Mutating a nanobody against a DUF6922 domain-containing protein

The target is a DUF6922 domain-containing protein from Bacteroidota: MANELPPAVRAALWSLDTGRIDLDRHRQRIVTNILNLGTHEAVTWLFKTYPRERIAEVVAYPRPGEWDRRSLNFWALVFDVEPRMTSRF

The starting nanobody, numbered sequentially along its chain: QVQLQESGGGLVEAGGSLRLSCLGSGLVYEIVLVGWFRQAPGKEREFVASILLLEGITNYADSVKGRFTISRDNAKNTVYLQMSSLKPEDTAVYYCAGFLGGARFVWGQGTQVTVSS

Backbone model:
């Protein structure tokens, strides 16, 4: 469950308390961090943990300032989405 | 440090088959995912297929599902795109690209596929 995250996933989530991670509540941060910064194990875990549509949704609606530009461009191609940068308002 | 090189492109008749190869060199163990992309003249680059190298999880664009197969041969550091039932609209330059983690990417130089009617 969420408390037994692989070490590589926990490393990608350095800004969260991994002991209190909820896969549904924290989906936006989990997907964003792993697609930008994750390694083999983390990315593989992500694709095994979430339906593709749930991952694609995050890529389609990126939060400003949270994405590396090259990562967003690459994953937008992979998931066939046109990213729409969301406002905080 | 990591390089990708495509090969296998050429001219093929509609309904035909072609296999593209994406050869990795250098620090290939860093590659997390390899994807195939294509760009037809006057169009934007589009996704074709991808494979996660660790577990072999594949993904396909709707336009190629059932016709194209992505696969890997880890011993040869090569990812393949087997293309079947080719159509003139599959004509494009095909690129392979690798995601290395940590916001690092590598692109190949592309290989031309031309499908004649």
């Amino acid at each position: 469950m969420a408390n037994e995250l692989p070490p590589a996933v926990r490393a990608a989530l350095w800004s969260l308390d991994t002991g209190r991670i909820d896969l549904d509540r924290h989906r936006q941060r989990i997907v964003t961090n792993i697609l930008n910064l994750g390694t083999h194990e983390a990315v593989t875990w992500l694709f095994k943990t979430y339906p593709r549509e749930r991952i694609a949704e995050v890529v389609a609606y990126p939060r400003p300032g949270e994405w590396d530009r090259r990562s967003l461009n690459f994953w937008a191609l992979v998931f066939d989405v046109e990213p729409r940068m969301t406002s905080r308002f | 440090q990591v390089q990708l090189q495509e090969s296998g492109g050429g001219l093929v008749e509609a309904g035909g088959s072609l296999r593209l190869s994406c050869l990795g060199s250098g620090l290939v163990y860093e590659i997390v995912l390899v994807g195939w992309f294509r760009q037809a003249p006057g169009k934007e680059r589009e996704f074709v297929a991808s494979i996660l190298l660790l577990e072999g999880i594949t993904n396909y664009a709707d336009s190629v599902k059932g016709r194209f197969t992505i696969s890997r041969d880890n011993a040869k550091n090569t990812v393949y795109l087997q293309m079947s039932s080719l159509k003139p609209e599959d004509t494009a330059v095909y690129y392979c690209a690798g995601f290395l983690g940590g916001a690092r990417f590598v692109w190949g130089q592309g290989t031309q596929v031309t499908v004649s009617s």

All structures here are computed, and each change in binding reflects how a structure prediction model rates that mutant's interface, not a measurement.

The first mutation is V to T at position 32, in the binder's CDR1, and predicted binding is unchanged. V32 rests against the target's H40 and V43. The similarly shaped threonine keeps that packing and adds a hydrogen bond to H40, to no evident benefit. The starting design remains the incumbent.

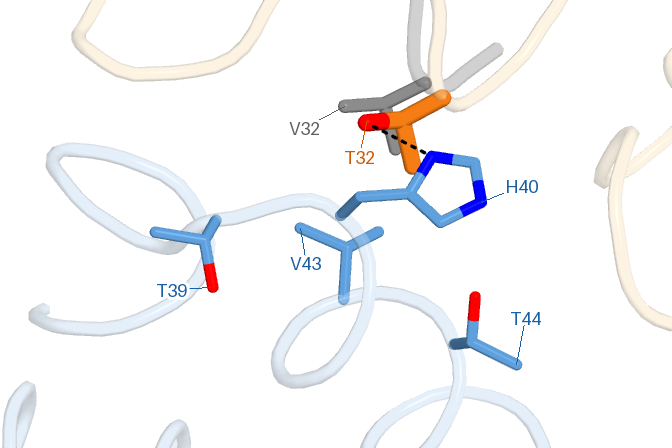
V to T at position 32 beside target H40 and V43, with the old side chain gray, the new one orange and target residues blue. Each close-up shows one of several predicted models, with close polar atoms joined by dashes; only those that persist from model to model count as bonds in the text.

With F to Y at position 99, in CDR3, the mutant ranks about level with the incumbent. Both rings lie against target F74 and W75. The tyrosine also hydrogen bonds to the backbone of target L35, and binder E30 gains a backbone hydrogen bond to target H40. Burying a hydroxyl may cost what these bonds return. F99 stays.

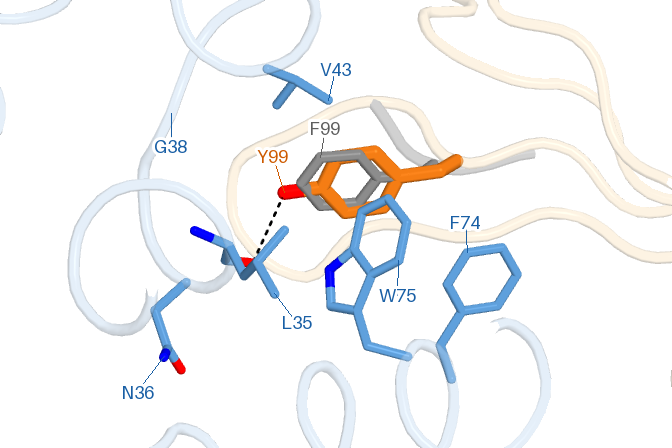
F to Y at position 99, with target L35, F74 and W75.

Next come L to V at position 53 and I to Q at 57, in CDR2, with F to V at 105, in CDR3. Predicted binding is improved. Position 53 has no lasting contact either way, and 57 goes from packing on target K48 to grazing target F47. V105 keeps target F74 but gives up R70 and S71, while binder A97 gains F74 and binder V32 gains target T39. Less bulk may let the nanobody settle closer, though no mutation can be credited alone. All three carry forward.

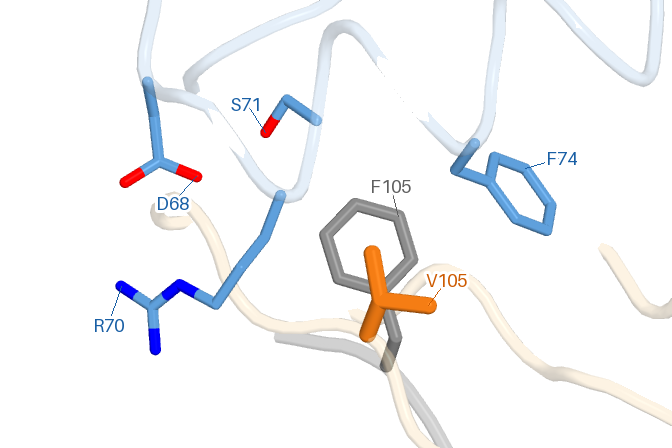
F to V at position 105, with target R70, S71 and F74.

Pairing V to H at position 32 with N to R at 59, in CDR2, makes a far poorer predicted binder. The model cannot place it reliably, so there are no new contacts to read. Histidine may crowd valine's spot against target T39, H40 and V43, and arginine brings positive charge near target R52, which N59 only brushes. Both are dropped.

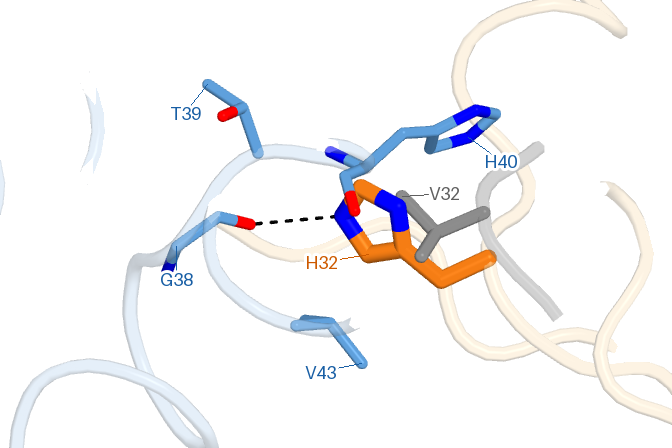
V to H at position 32, with target T39, H40 and V43.

After F to V at position 99, the modelled interaction gets much weaker, and no dependable binding arrangement emerges. Valine is probably too short to replace the ring against target F74 and W75. Since tyrosine is tolerated, size or aromaticity seems to matter here. The incumbent stands.

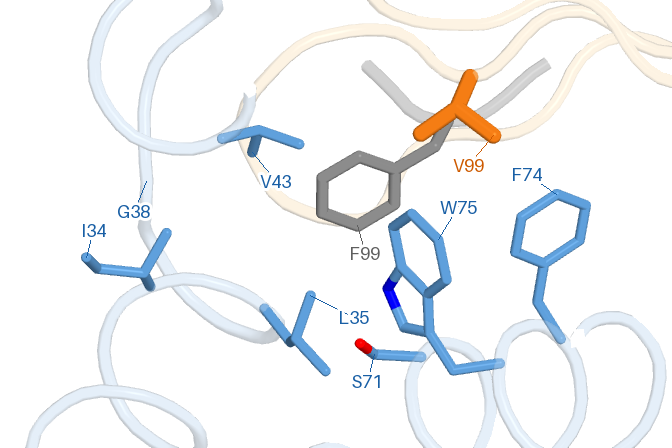
V in place of F at position 99, near target F74 and W75.

Changing A to G at position 103, in CDR3, is predicted to stabilize the complex. The position keeps its backbone hydrogen bond with target N36 but loses contact with target D68 and R70. Binder G102 now also pairs with the N36 backbone, and binder N59 packs on target R52, while binder E55 loses packing on target K48. Glycine's flexibility plausibly lets the loop fit the target's backbone more closely. This mutant becomes the incumbent.

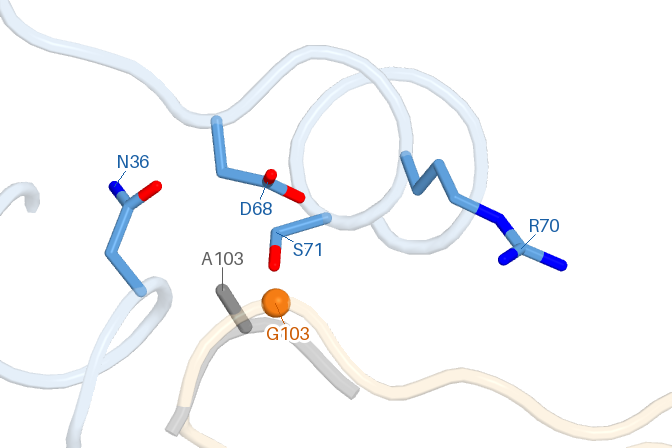
A to G at position 103, with target N36, D68 and R70.

I to V at position 31, in CDR1, together with L to M at 54, in CDR2, leaves predicted binding unchanged. Position 31 loses its backbone hydrogen bond to target H40 and now only skims it, while methionine packs on H40 as leucine does. Binder N59 slips off target R52. These conservative swaps appear tolerated, but neither is kept.

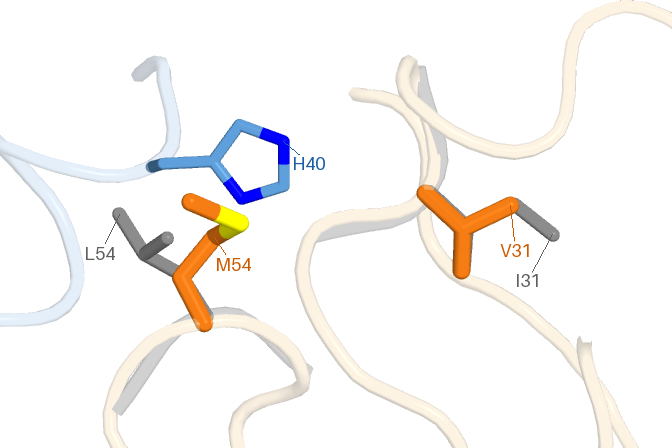
L to M at position 54 and I to V at 31, around target H40.

With V to A at position 105, the mutant ranks lower. Both residues touch target F74, but alanine presumably covers less of its ring. Although the earlier move from phenylalanine to valine belongs to a higher-ranking mutant, smaller is not always better here. V105 is retained.

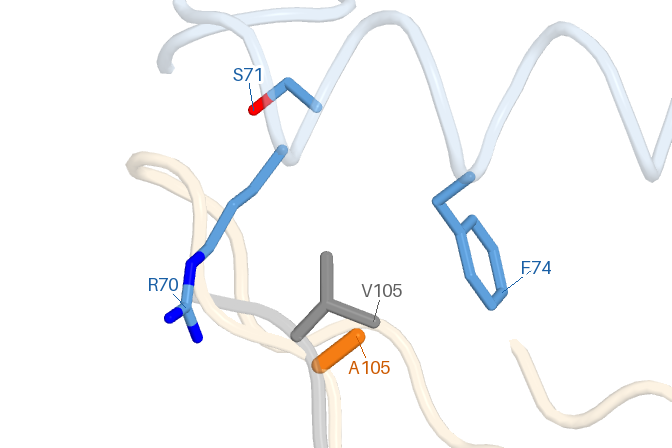
V to A at position 105, with target R70, S71 and F74.

L to P at position 54 plus A to P at 97, at the base of CDR3, is predicted to destabilize the complex severely. L54 sits on target H40 and A97 on target F74, but the mutant has no trustworthy placement. Proline restricts the backbone and lacks an amide hydrogen, so either mutation could distort the nanobody. Neither survives.

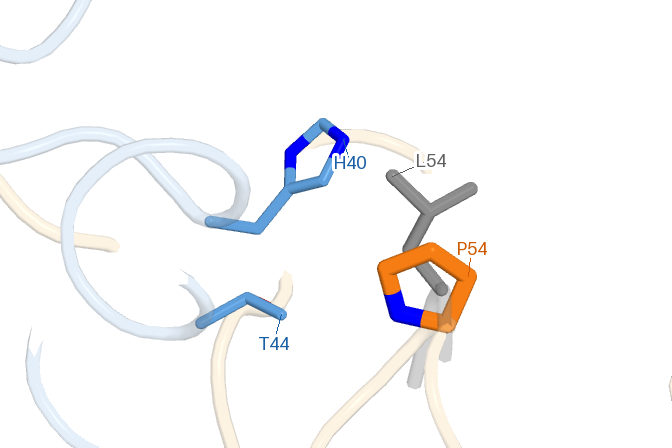
L to P at position 54, near target H40 and T44.

The next mutant combines I to H at position 31, E to Q at 55, in CDR2, and F to Y at 99. Predicted binding is reduced. H31 preserves the backbone hydrogen bond to target H40, and Y99 stays on target F74 and W75 while adding hydrogen bonds to L35, N36 and S71. Q55 still meets target T44 but, being neutral, loses the salt bridge with K48. That loss is a plausible cause, since tyrosine alone makes little difference in the starting design, but it is not isolated. The incumbent holds.

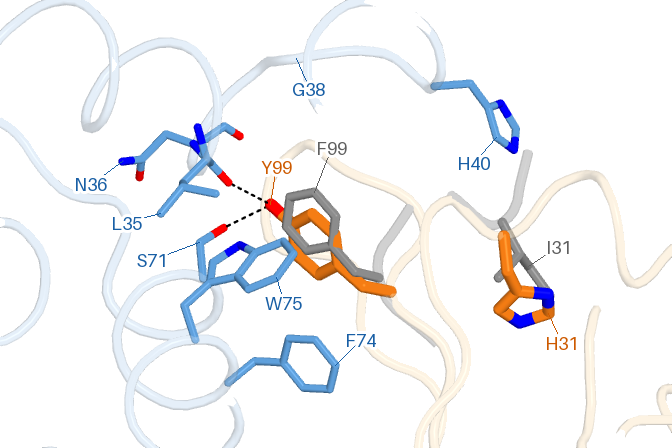
F to Y at position 99 and I to H at 31, with target L35, H40, S71, F74 and W75.

V to M at position 34, in CDR1, makes no appreciable difference to the modelled interaction. Neither side chain is in steady contact with the target, so the extra length has nothing to engage. V34 stays.

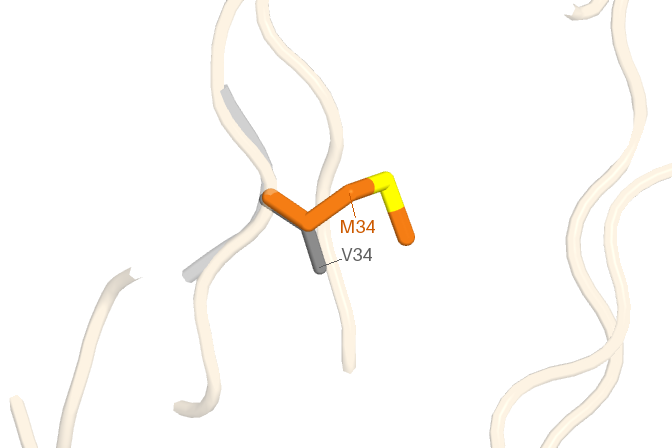
V to M at position 34, with no target residue close enough to draw.

With N to D at position 59 and G to R at both 101 and 102, in CDR3, the ranking hardly moves. D59 turns packing on target R52 into a salt bridge. R101 reaches target H40, where glycine only grazes N36 and G38, and the backbone hydrogen bond from 102 shifts from target N36 to L37. The loop tip evidently has room for long side chains, but the new contacts bring no net gain and the set is discarded.

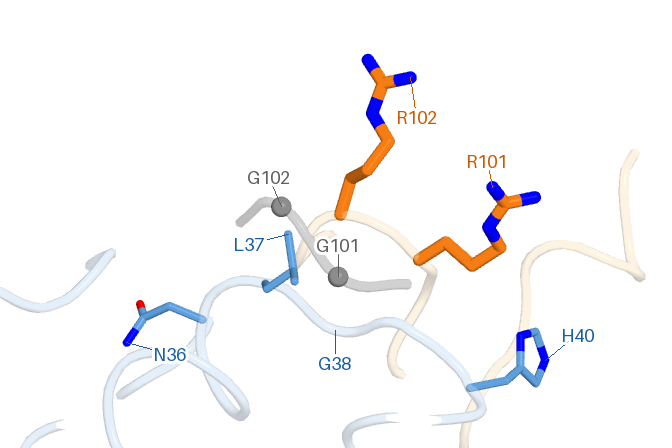
G to R at positions 101 and 102, with target N36, L37 and H40.

Y to W at position 29, in CDR1, F to N at 99 and G to L at 103 together rank far lower, with no credible docked structure. Y29 is only at the edge of target H40. Likelier causes are the small, polar asparagine facing target F74 and W75, or leucine crowding the loop beside target N36, though these cannot be separated. None is adopted.

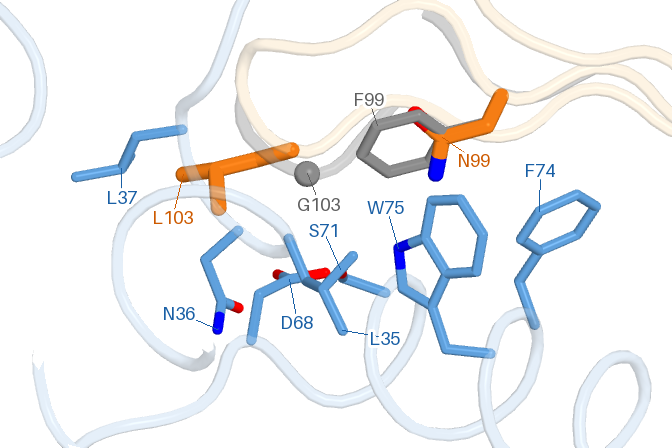
F to N at position 99 and G to L at 103, with target N36, F74 and W75.

F to L at position 99, on its own, gives a much poorer predicted binder. Leucine still touches target F74 and W75, and binder E55 regains packing on target K48, but binder G102 loses its backbone bond with target N36. Together with the valine and tyrosine results, this suggests that the site needs a flat aromatic ring, not merely a hydrophobic group. F99 remains.

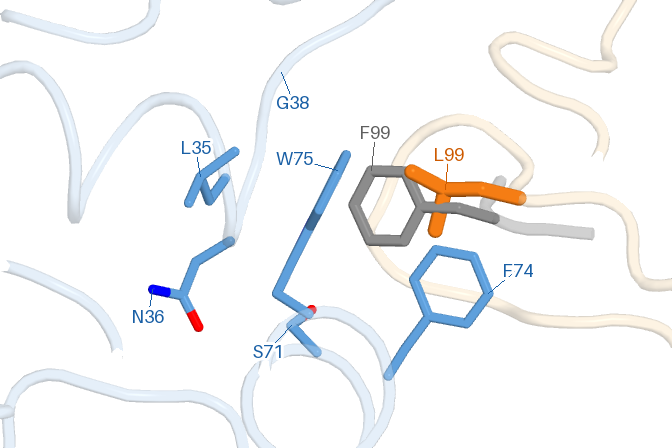
F to L at position 99, with target N36, F74 and W75.

Changing L to F at position 52, in CDR2, weakens the modelled interaction. Both side chains pack on target F47, so the contacts do not explain the drop. The rigid ring may simply fit less well, and leucine is kept.

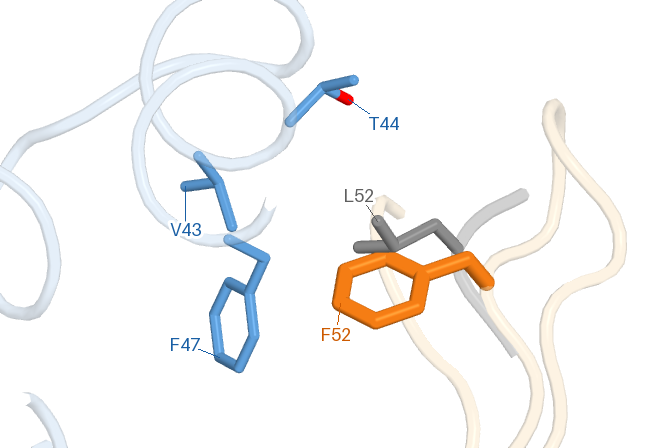
L to F at position 52, with target V43, T44 and F47.

For Y to R at position 29 with L to A at 54, predicted binding is reduced. Position 29 is marginal to target H40 before and after, whereas alanine largely loses leucine's packing on it. Methionine preserves that packing in a mutant that ranks level, so side-chain reach at 54 may matter, although the arginine could also contribute. The incumbent is unchanged.

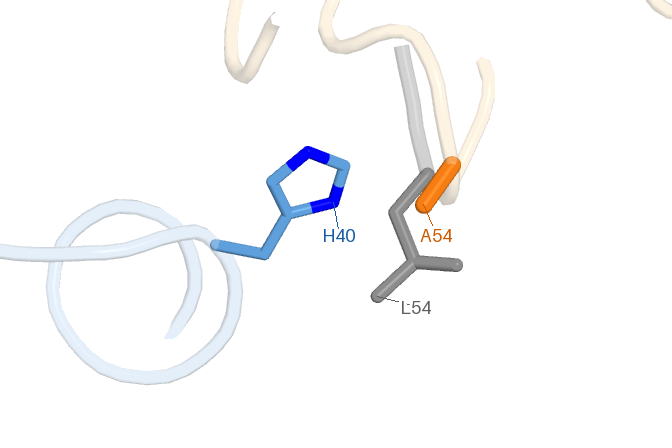
L to A at position 54, beside target H40.

L to I at position 33, in CDR1, with G to S at 101 is predicted to stabilize the complex. I33 keeps target F74 and W75 and also reaches target F47, while S101 only brushes target G38, T39 and H40. Binder F99 gains target L35, the backbone bond from binder G102 moves from target N36 to G38, and binder N59 leaves target R52. Isoleucine may fill the aromatic patch better, but serine could equally be reshaping CDR3. Both are kept.

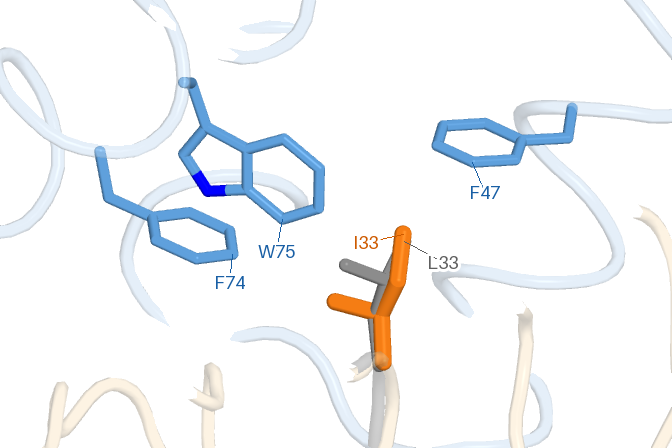
L to I at position 33, with target F47, F74 and W75.

This last incumbent is the best design overall, a far better predicted binder than the start, with a confidently modelled interface. It carries I33, V53, Q57, S101, G103 and V105: QVQLQESGGGLVEAGGSLRLSCLGSGLVYEIVIVGWFRQAPGKEREFVASILVLEGQTNYADSVKGRFTISRDNAKNTVYLQMSSLKPEDTAVYYCAGFLSGGRVVWGQGTQVTVSS

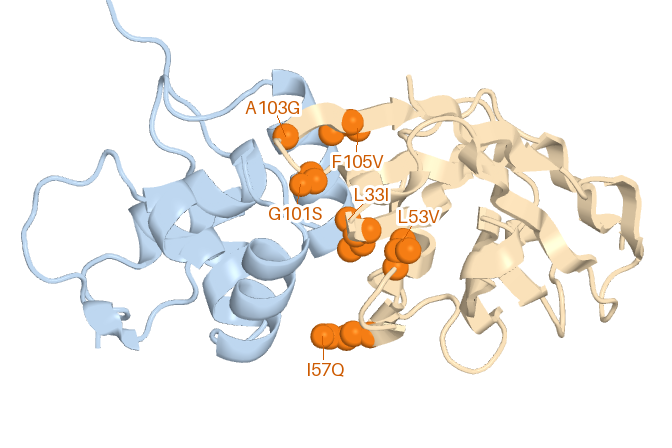
The final complex, target pale blue and binder pale orange, with side chains that differ from the start as orange spheres.

Against this target, the predictions favor close hydrophobic cover of its F74, W75 and F47. On the binder, that means an aromatic ring at 99, leucine over phenylalanine at 52, valine over alanine at 105, and possibly isoleucine at 33. Binder A97 also meets F74, and the framework's F37, F47 and W107, never mutated here, extend the cover to target L77 and V78.

Around target H40, they favor backbone hydrogen bonds from CDR1, a compact valine or threonine at binder position 32, and probably leucine or methionine at 54. An acidic residue at 55 appears useful opposite target K48, and glycine at 103 suits a CDR3 that hydrogen bonds through its backbone to target G38 and S71 in the final model.

The clearest thing to avoid is a non-aromatic residue at 99. Prolines at 54 and 97, histidine at 32, arginine at 59 and leucine at 103 are suspect, though each appears only in combination. Added hydrogen bonds or salt bridges do not reliably improve predicted binding, and the fit of side chains and backbone seems to count for more.